Reading the interface of a minibinder for the Rhodococcus hoagii GXWXG protein

The binder covers a stretch of β-sheet and neighboring loops on the GXWXG protein from Rhodococcus hoagii, a surface of aromatic and aliphatic side chains with charged residues around it. All structures and outcomes here are computed, so every claim about binding is a prediction and not a measurement.

Target: MNVRDEVAALRARTDRIDPRELDSIWDRLAPCRPVDLIGYRWRGFDFDTGHRTSGLLRRAHWYGKAFASESDVQPLLCRSEDGQLFSDIGTGHGEASLWEVVFRGEVTATMVYDGMPVFDHFKKVDDDTVIGVMNGKGTLVFDGGEHFWFGLERDVAL

Starting binder, 65 residues: VLSWPEALDFLRRNDGAWVLTIDPDVNVRPRPARPEDAARDYDAPGADADGSLTLVIRRIPADAR

Modelled complex:
Amino acid sequence: MNVRDEVAALRARTDRIDPRELDSIWDRLAPCRPVDLIGYRWRGFDFDTGHRTSGLLRRAHWYGKAFASESDVQPLLCRSEDGQLFSDIGTGHGEASLWEVVFRGEVTATMVYDGMPVFDHFKKVDDDTVIGVMNGKGTLVFDGGEHFWFGLERDVAL
Amino acid sequence: VLSWPEALDFLRRNDGAWVLTIDPDVNVRPRPARPEDAARDYDAPGADADGSLTLVIRRIPADAR
Repeated sequence: MNVRDEVAALRARTDRIDPRELDSIWDRLAPCRPVDLIGYRWRGFDFDTGHRTSGLLRRAHWYGKAFASESDVQPLLCRSEDGQLFSDIGTGHGEASLWEVVFRGEVTATMVYDGMPVFDHFKKVDDDTVIGVMNGKGTLVFDGGEHFWFGLERDVAL
Repeated sequence: VLSWPEALDFLRRNDGAWVLTIDPDVNVRPRPARPEDAARDYDAPGADADGSLTLVIRRIPADAR
């Protein structure tokens, strides 16, 4: 109850979010398992922490991610000018796969890009919402020493 | 020392739990995971010397092999 409401409150926030608020929420979430993501397209959202990746995703018209199987993940579904979704394979240097990786002392579902050392760790808010944190080689990932924080909402079955 | 693509290929060929150390030039060094690896905080940039990143892998997709 409480952490789910706090996530909803952060999503409704109109001012800049301190990334430490997201660290606190992350510590209280349940680990995400690959089975929690597989079989669905998920709509993306971000948290306004001032991280440069938010602007990049907005300019790319990023819609979300699709997890067809552990080895078949489309991390950058983007909306074209005609409103159709396509999988962008240029920005992420291919597509992705879904692993189990230790992050902050917990094993969680972790998406790994095929072509670059960038990883998204996930923890579960509820059956329809997960929080993601981007990790990887520092020059690709960190902005002012901070991770990029985002979320996914379950959209439609694949 | 492996590149990123070679590291992925290595993991696909070598079942089990692994630790990858990725230096700033993206040179990757794998080793078998130990129980204590899960408790160590590898998550912050600069937690290892010289800005290396450590990734503690429990499992990768079976059908990726």

The binder's third strand pairs with the target's backbone at E100 and V102, while its first helix lies over target W99 and the segment from V112 to F119. Each mutant is compared with the parent, meaning the best design so far. Mutations always refer to the binder.

1. L8I changes a first-helix leucine that rests against target W99 and D114. Predicted stability is about the same. Isoleucine keeps W99 and loses D114, which suggests the latter contact matters little.

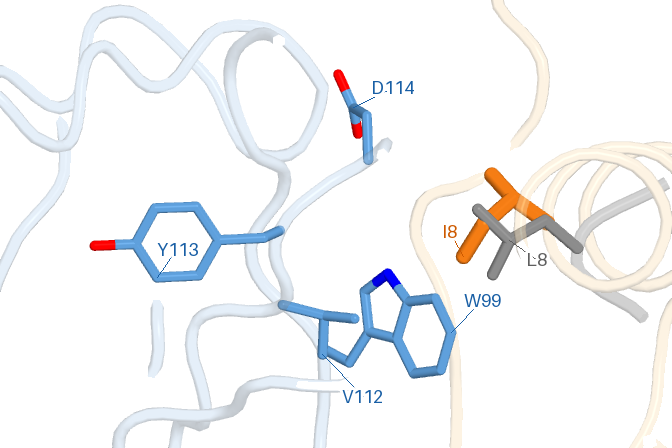
L8I near target W99 and D114, with the old side chain gray, the new one orange and target residues blue. In every panel, a dashed line is a polar contact in that particular model; the text goes by what most predictions agree on, which may be fewer bonds.

2. L55W + R58Q + P61E alters the third strand and the following loop. L55 touches target V101 and F119, R58 touches E100, V102 and V107, and P61 touches E70, L98 and W99. The combination is predicted to destabilize the complex. W55 trades target V101 for N135 and G136, Q58 retains only E100, and E61 finds no lasting partner. Lost nonpolar packing may be responsible, but no one mutation can be blamed.

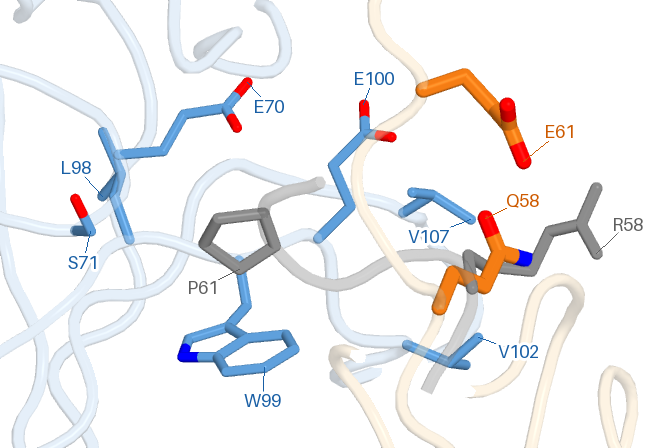
R58Q and P61E with target E70, L98, W99, E100, V102 and V107.

3. L8V shortens the leucine lying on target W99 and D114. The model finds no real change in stability. Valine still reaches W99, and binder R12 gains a salt bridge to target D114. A smaller aliphatic residue seems sufficient here.

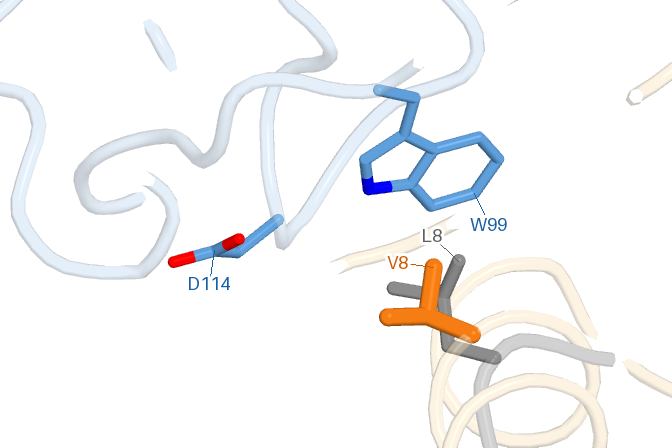
L8V beside target W99 and D114.

4. I57Q replaces a third-strand isoleucine that packs against target W99. A less stable complex is predicted. Glutamine still touches W99, but its polar amide is probably a poorer partner for the indole ring. Binder W4 also loses target F119, and binder D43 loses its hydrogen bond to the target's R104 backbone.

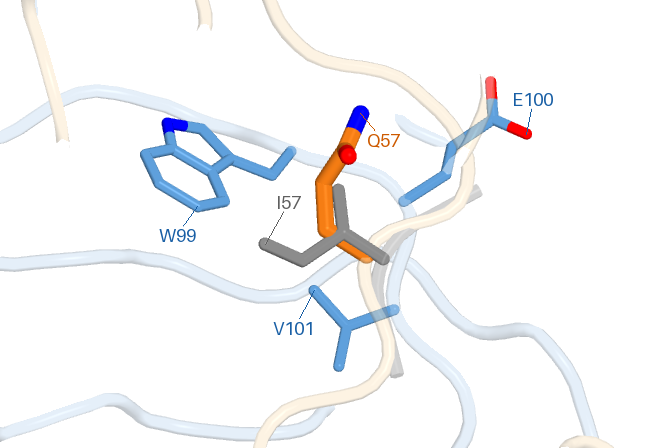
I57Q with target W99, E100 and V101.

5. L55R puts a charge in the third strand, where leucine contacts target V101 and F119. It is predicted to stabilize the complex and becomes the parent. Arginine keeps F119, presumably through its aliphatic stem, and the binder shifts position. Binder L8 now reaches target V112, and binder R12 reaches S97 and W99. The new seating may help, although those same contacts appear in mutant 2 and cannot explain the gain alone.

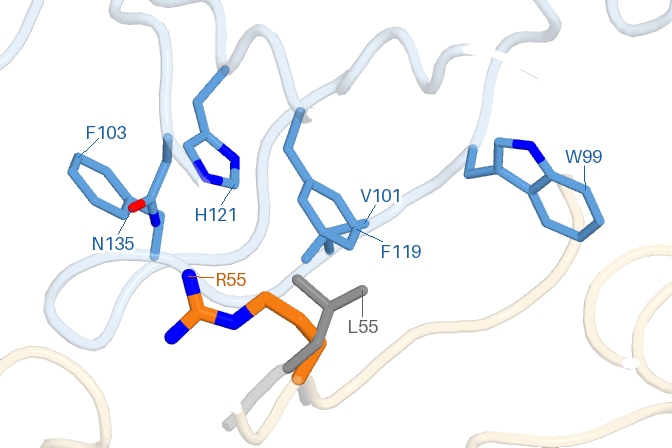
L55R among target W99, V101, F103, F119 and N135.

6. A38Y enlarges a second-helix alanine that only grazes target V102 and G105. The prediction is a more stable complex, so this mutation is carried forward with L55R. Tyrosine packs against target V102 and V107. Its ring likely covers a hydrophobic patch that alanine is too short to reach.

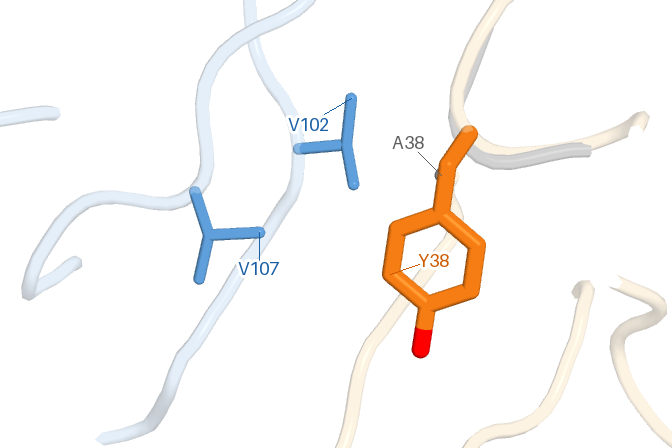
A38Y next to target V102 and V107.

7. G51D adds a side chain to a loop glycine whose backbone hydrogen-bonds to target K137. Computed stability holds level. The backbone bond persists, and aspartate forms no salt bridge with the lysine. One does appear between binder R59 and target E70, without evident benefit.

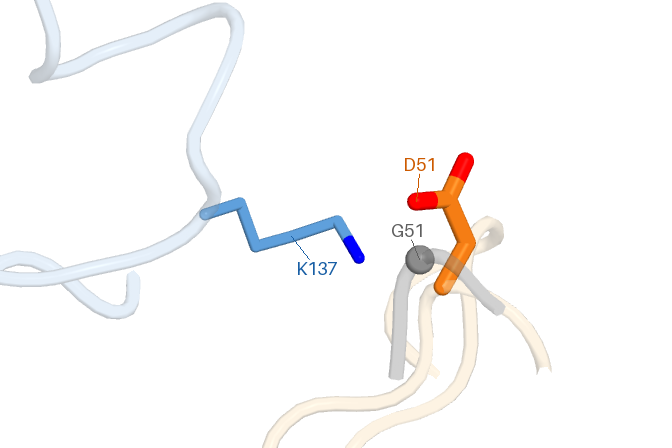
G51D near target K137.

8. I60P changes a loop isoleucine that touches target P34, L98 and W99. The predicted effect is neutral. Proline keeps these partners and adds E70, so the loop apparently accepts a compact, rigid residue.

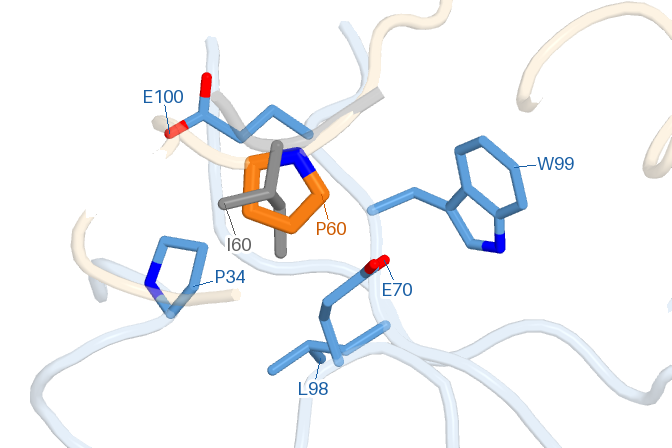
I60P with target P34, E70, L98 and W99.

9. R65H replaces the C-terminal arginine, which forms a salt bridge with target E70. The complex is predicted to be about as stable as before. Histidine hydrogen-bonds to E70 and touches target I38, perhaps making up for the lost charge pair.

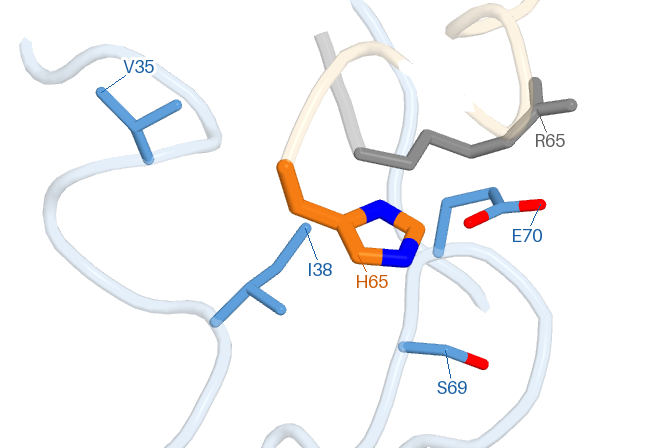
R65H beside target I38 and E70.

10. R59Y changes the loop residue just past the third strand, which in this parent leans on target W99. This is predicted to destabilize the complex. Tyrosine keeps W99, but binder R58, I60 and R65 lose packing against target E100, L98 and E70, respectively. The bulky ring may disturb how the tail lies.

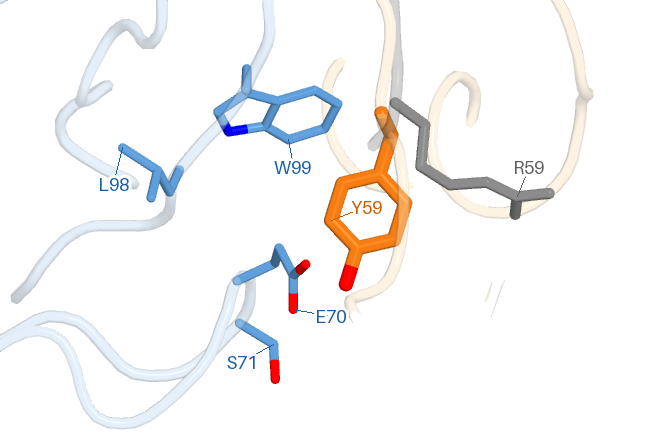
R59Y with target E70, S71, L98 and W99.

11. R12W + L53N + R59Y spans the first helix, third strand and following loop. R12 hydrogen-bonds to target S97, packs on W99 and pairs with D114, while L53 touches G136 and R59 touches W99. Strong destabilization is predicted. W12 lies against target E70, S71 and W99, N53 has no consistent contact, and Y59 only brushes E100. Binder R58 also loses its salt bridge to E100. Since R59Y alone costs less, the other mutations probably add to the penalty, though their shares are unknown.

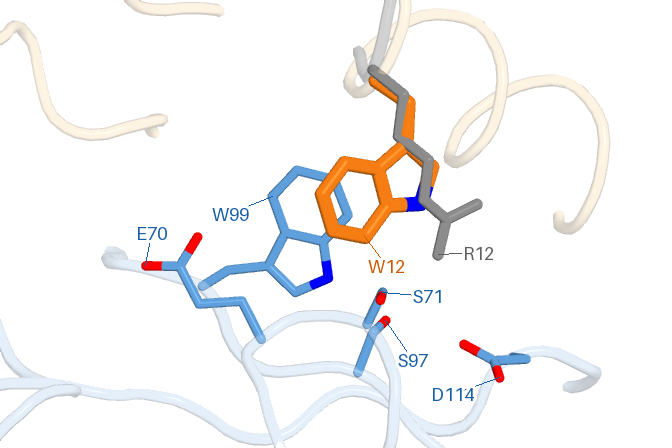
R12W with target E70, S71, S97, W99 and D114.

12. V56I + R59H + I60V involves the strand valine paired with target V102, the arginine on target W99, and the isoleucine on target P34, L98 and W99. Together they leave predicted stability essentially unchanged. I56 preserves the backbone pairing, H59 stays on W99, and V60 exchanges L98 for E70. Keeping the strand register and W99 coverage may be what counts.

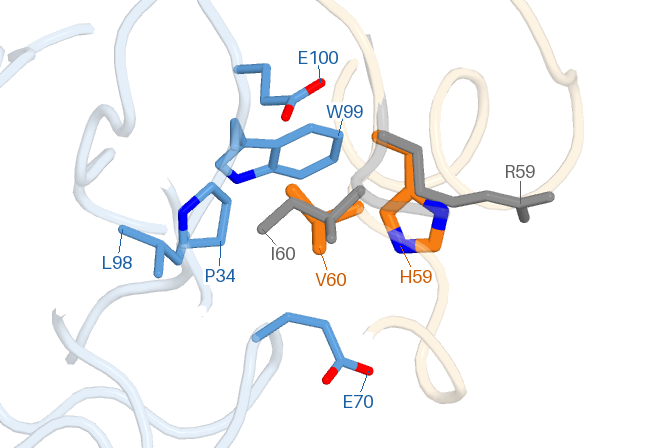
I60V and R59H with target P34, E70, L98, W99 and E100.

13. W4Y swaps a first-helix tryptophan that packs against target V112, G115, M116, P117 and F119 and hydrogen-bonds to the backbone of Y113 and M116. Neither stabilization nor destabilization is predicted. Tyrosine loses V112 and F119 but gains D114 and keeps both hydrogen bonds. An aromatic ring bearing a donor seems to be enough.

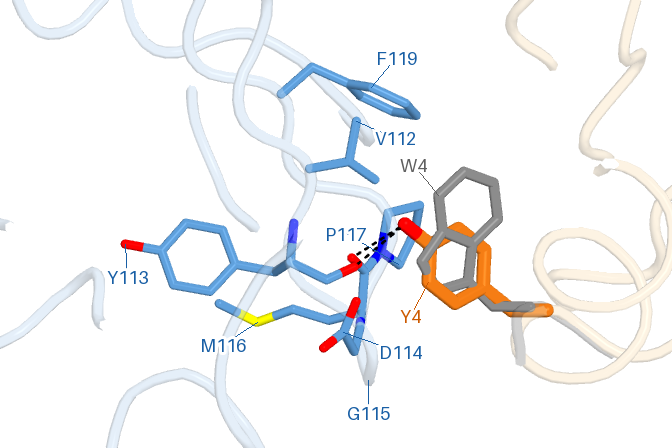
W4Y against the target segment from V112 to F119.

14. R59H, now on its own, replaces the arginine lying on target W99. In the model it roughly matches the parent. Histidine retains W99 and hydrogen-bonds to target E70. The trouble with tyrosine is thus more plausibly its size or shape than the loss of arginine's charge.

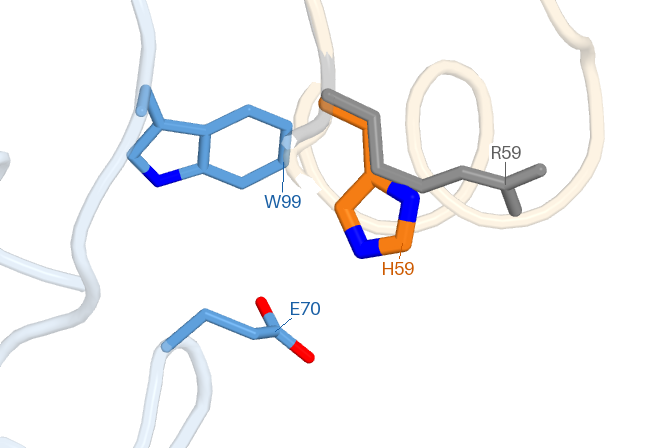
R59H between target E70 and W99.

15. D23G removes a first-strand side chain from a residue whose backbone hydrogen-bonds to target K137. Predicted stability hardly moves. Glycine keeps that bond, and binder I22 picks up target F119 and K137. The aspartate side chain appears dispensable.

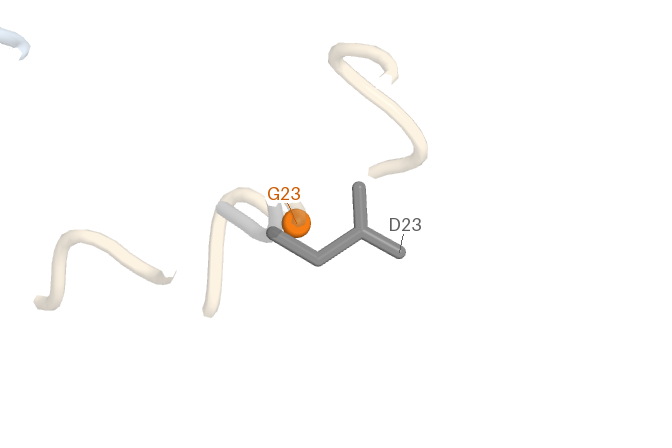
D23G, with no target residue close enough to be drawn.

16. R65K exchanges the terminal arginine paired with target E70. The computed result is again level with the parent. Lysine reproduces the packing and the salt bridge, as its similar length and charge would suggest.

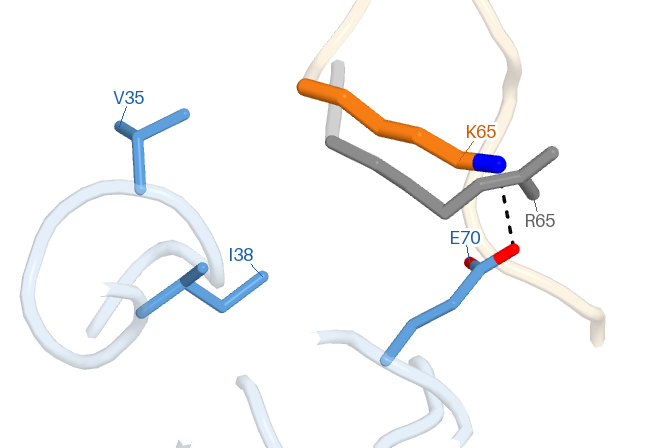
R65K with target V35, I38 and E70.

17. R12T + R40A + P45A changes the first-helix arginine that contacts target S97, W99 and D114, plus two loop residues with no persistent target contact in this parent. The set is predicted to stabilize the complex and is kept. T12 retains only W99, both alanines stay clear of the target, and binder R59 gains a salt bridge to target E70. That bridge also forms in neutral mutants 7 and 8, so the contacts do not explain the improvement, and no single mutation can take the credit.

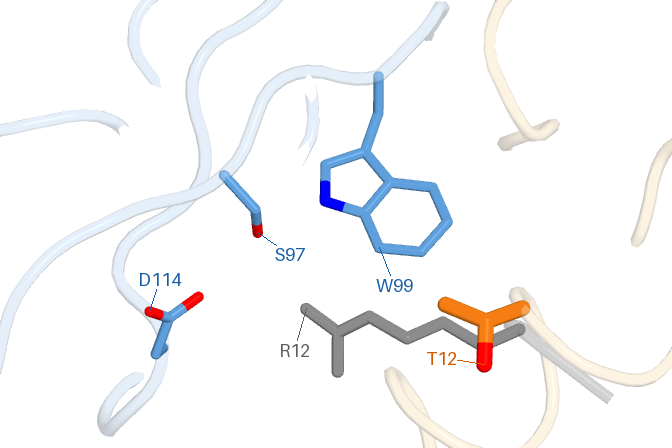
R12T with target S97, W99 and D114.

The best design overall is R12T + A38Y + R40A + P45A + L55R. It is predicted to form a much more stable complex than the starting binder, with a confidently modelled interface.

Final binder: VLSWPEALDFLTRNDGAWVLTIDPDVNVRPRPARPEDYAADYDAAGADADGSLTRVIRRIPADAR

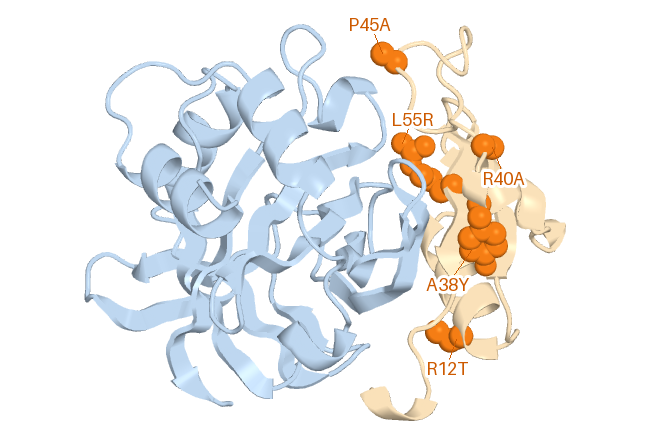
The final complex, with the target pale blue, the binder pale orange and side chains that differ from the start shown as orange spheres.

For this target, the predictions favor a binder strand whose positions 56 and 58 pair with the backbone of target V102 and E100, and mostly nonpolar cover for target W99 from binder positions 8, 11, 57 and 60. Binder position 4 suits an aromatic hydrogen-bond donor aimed at the target's Y113 and M116 backbone. Position 38 does better with tyrosine than alanine over target V102 and V107. Position 55 prefers arginine to leucine, and in the final model it packs on target F119 and hydrogen-bonds to N135.

Near target E70, the models accept arginine or histidine at binder position 59, and either of those or lysine at 65, while extra salt bridges bring no reliable gain. They disfavor glutamine at 57 and tyrosine at 59, as well as the combinations L55W + R58Q + P61E and, most strongly, R12W + L53N + R59Y.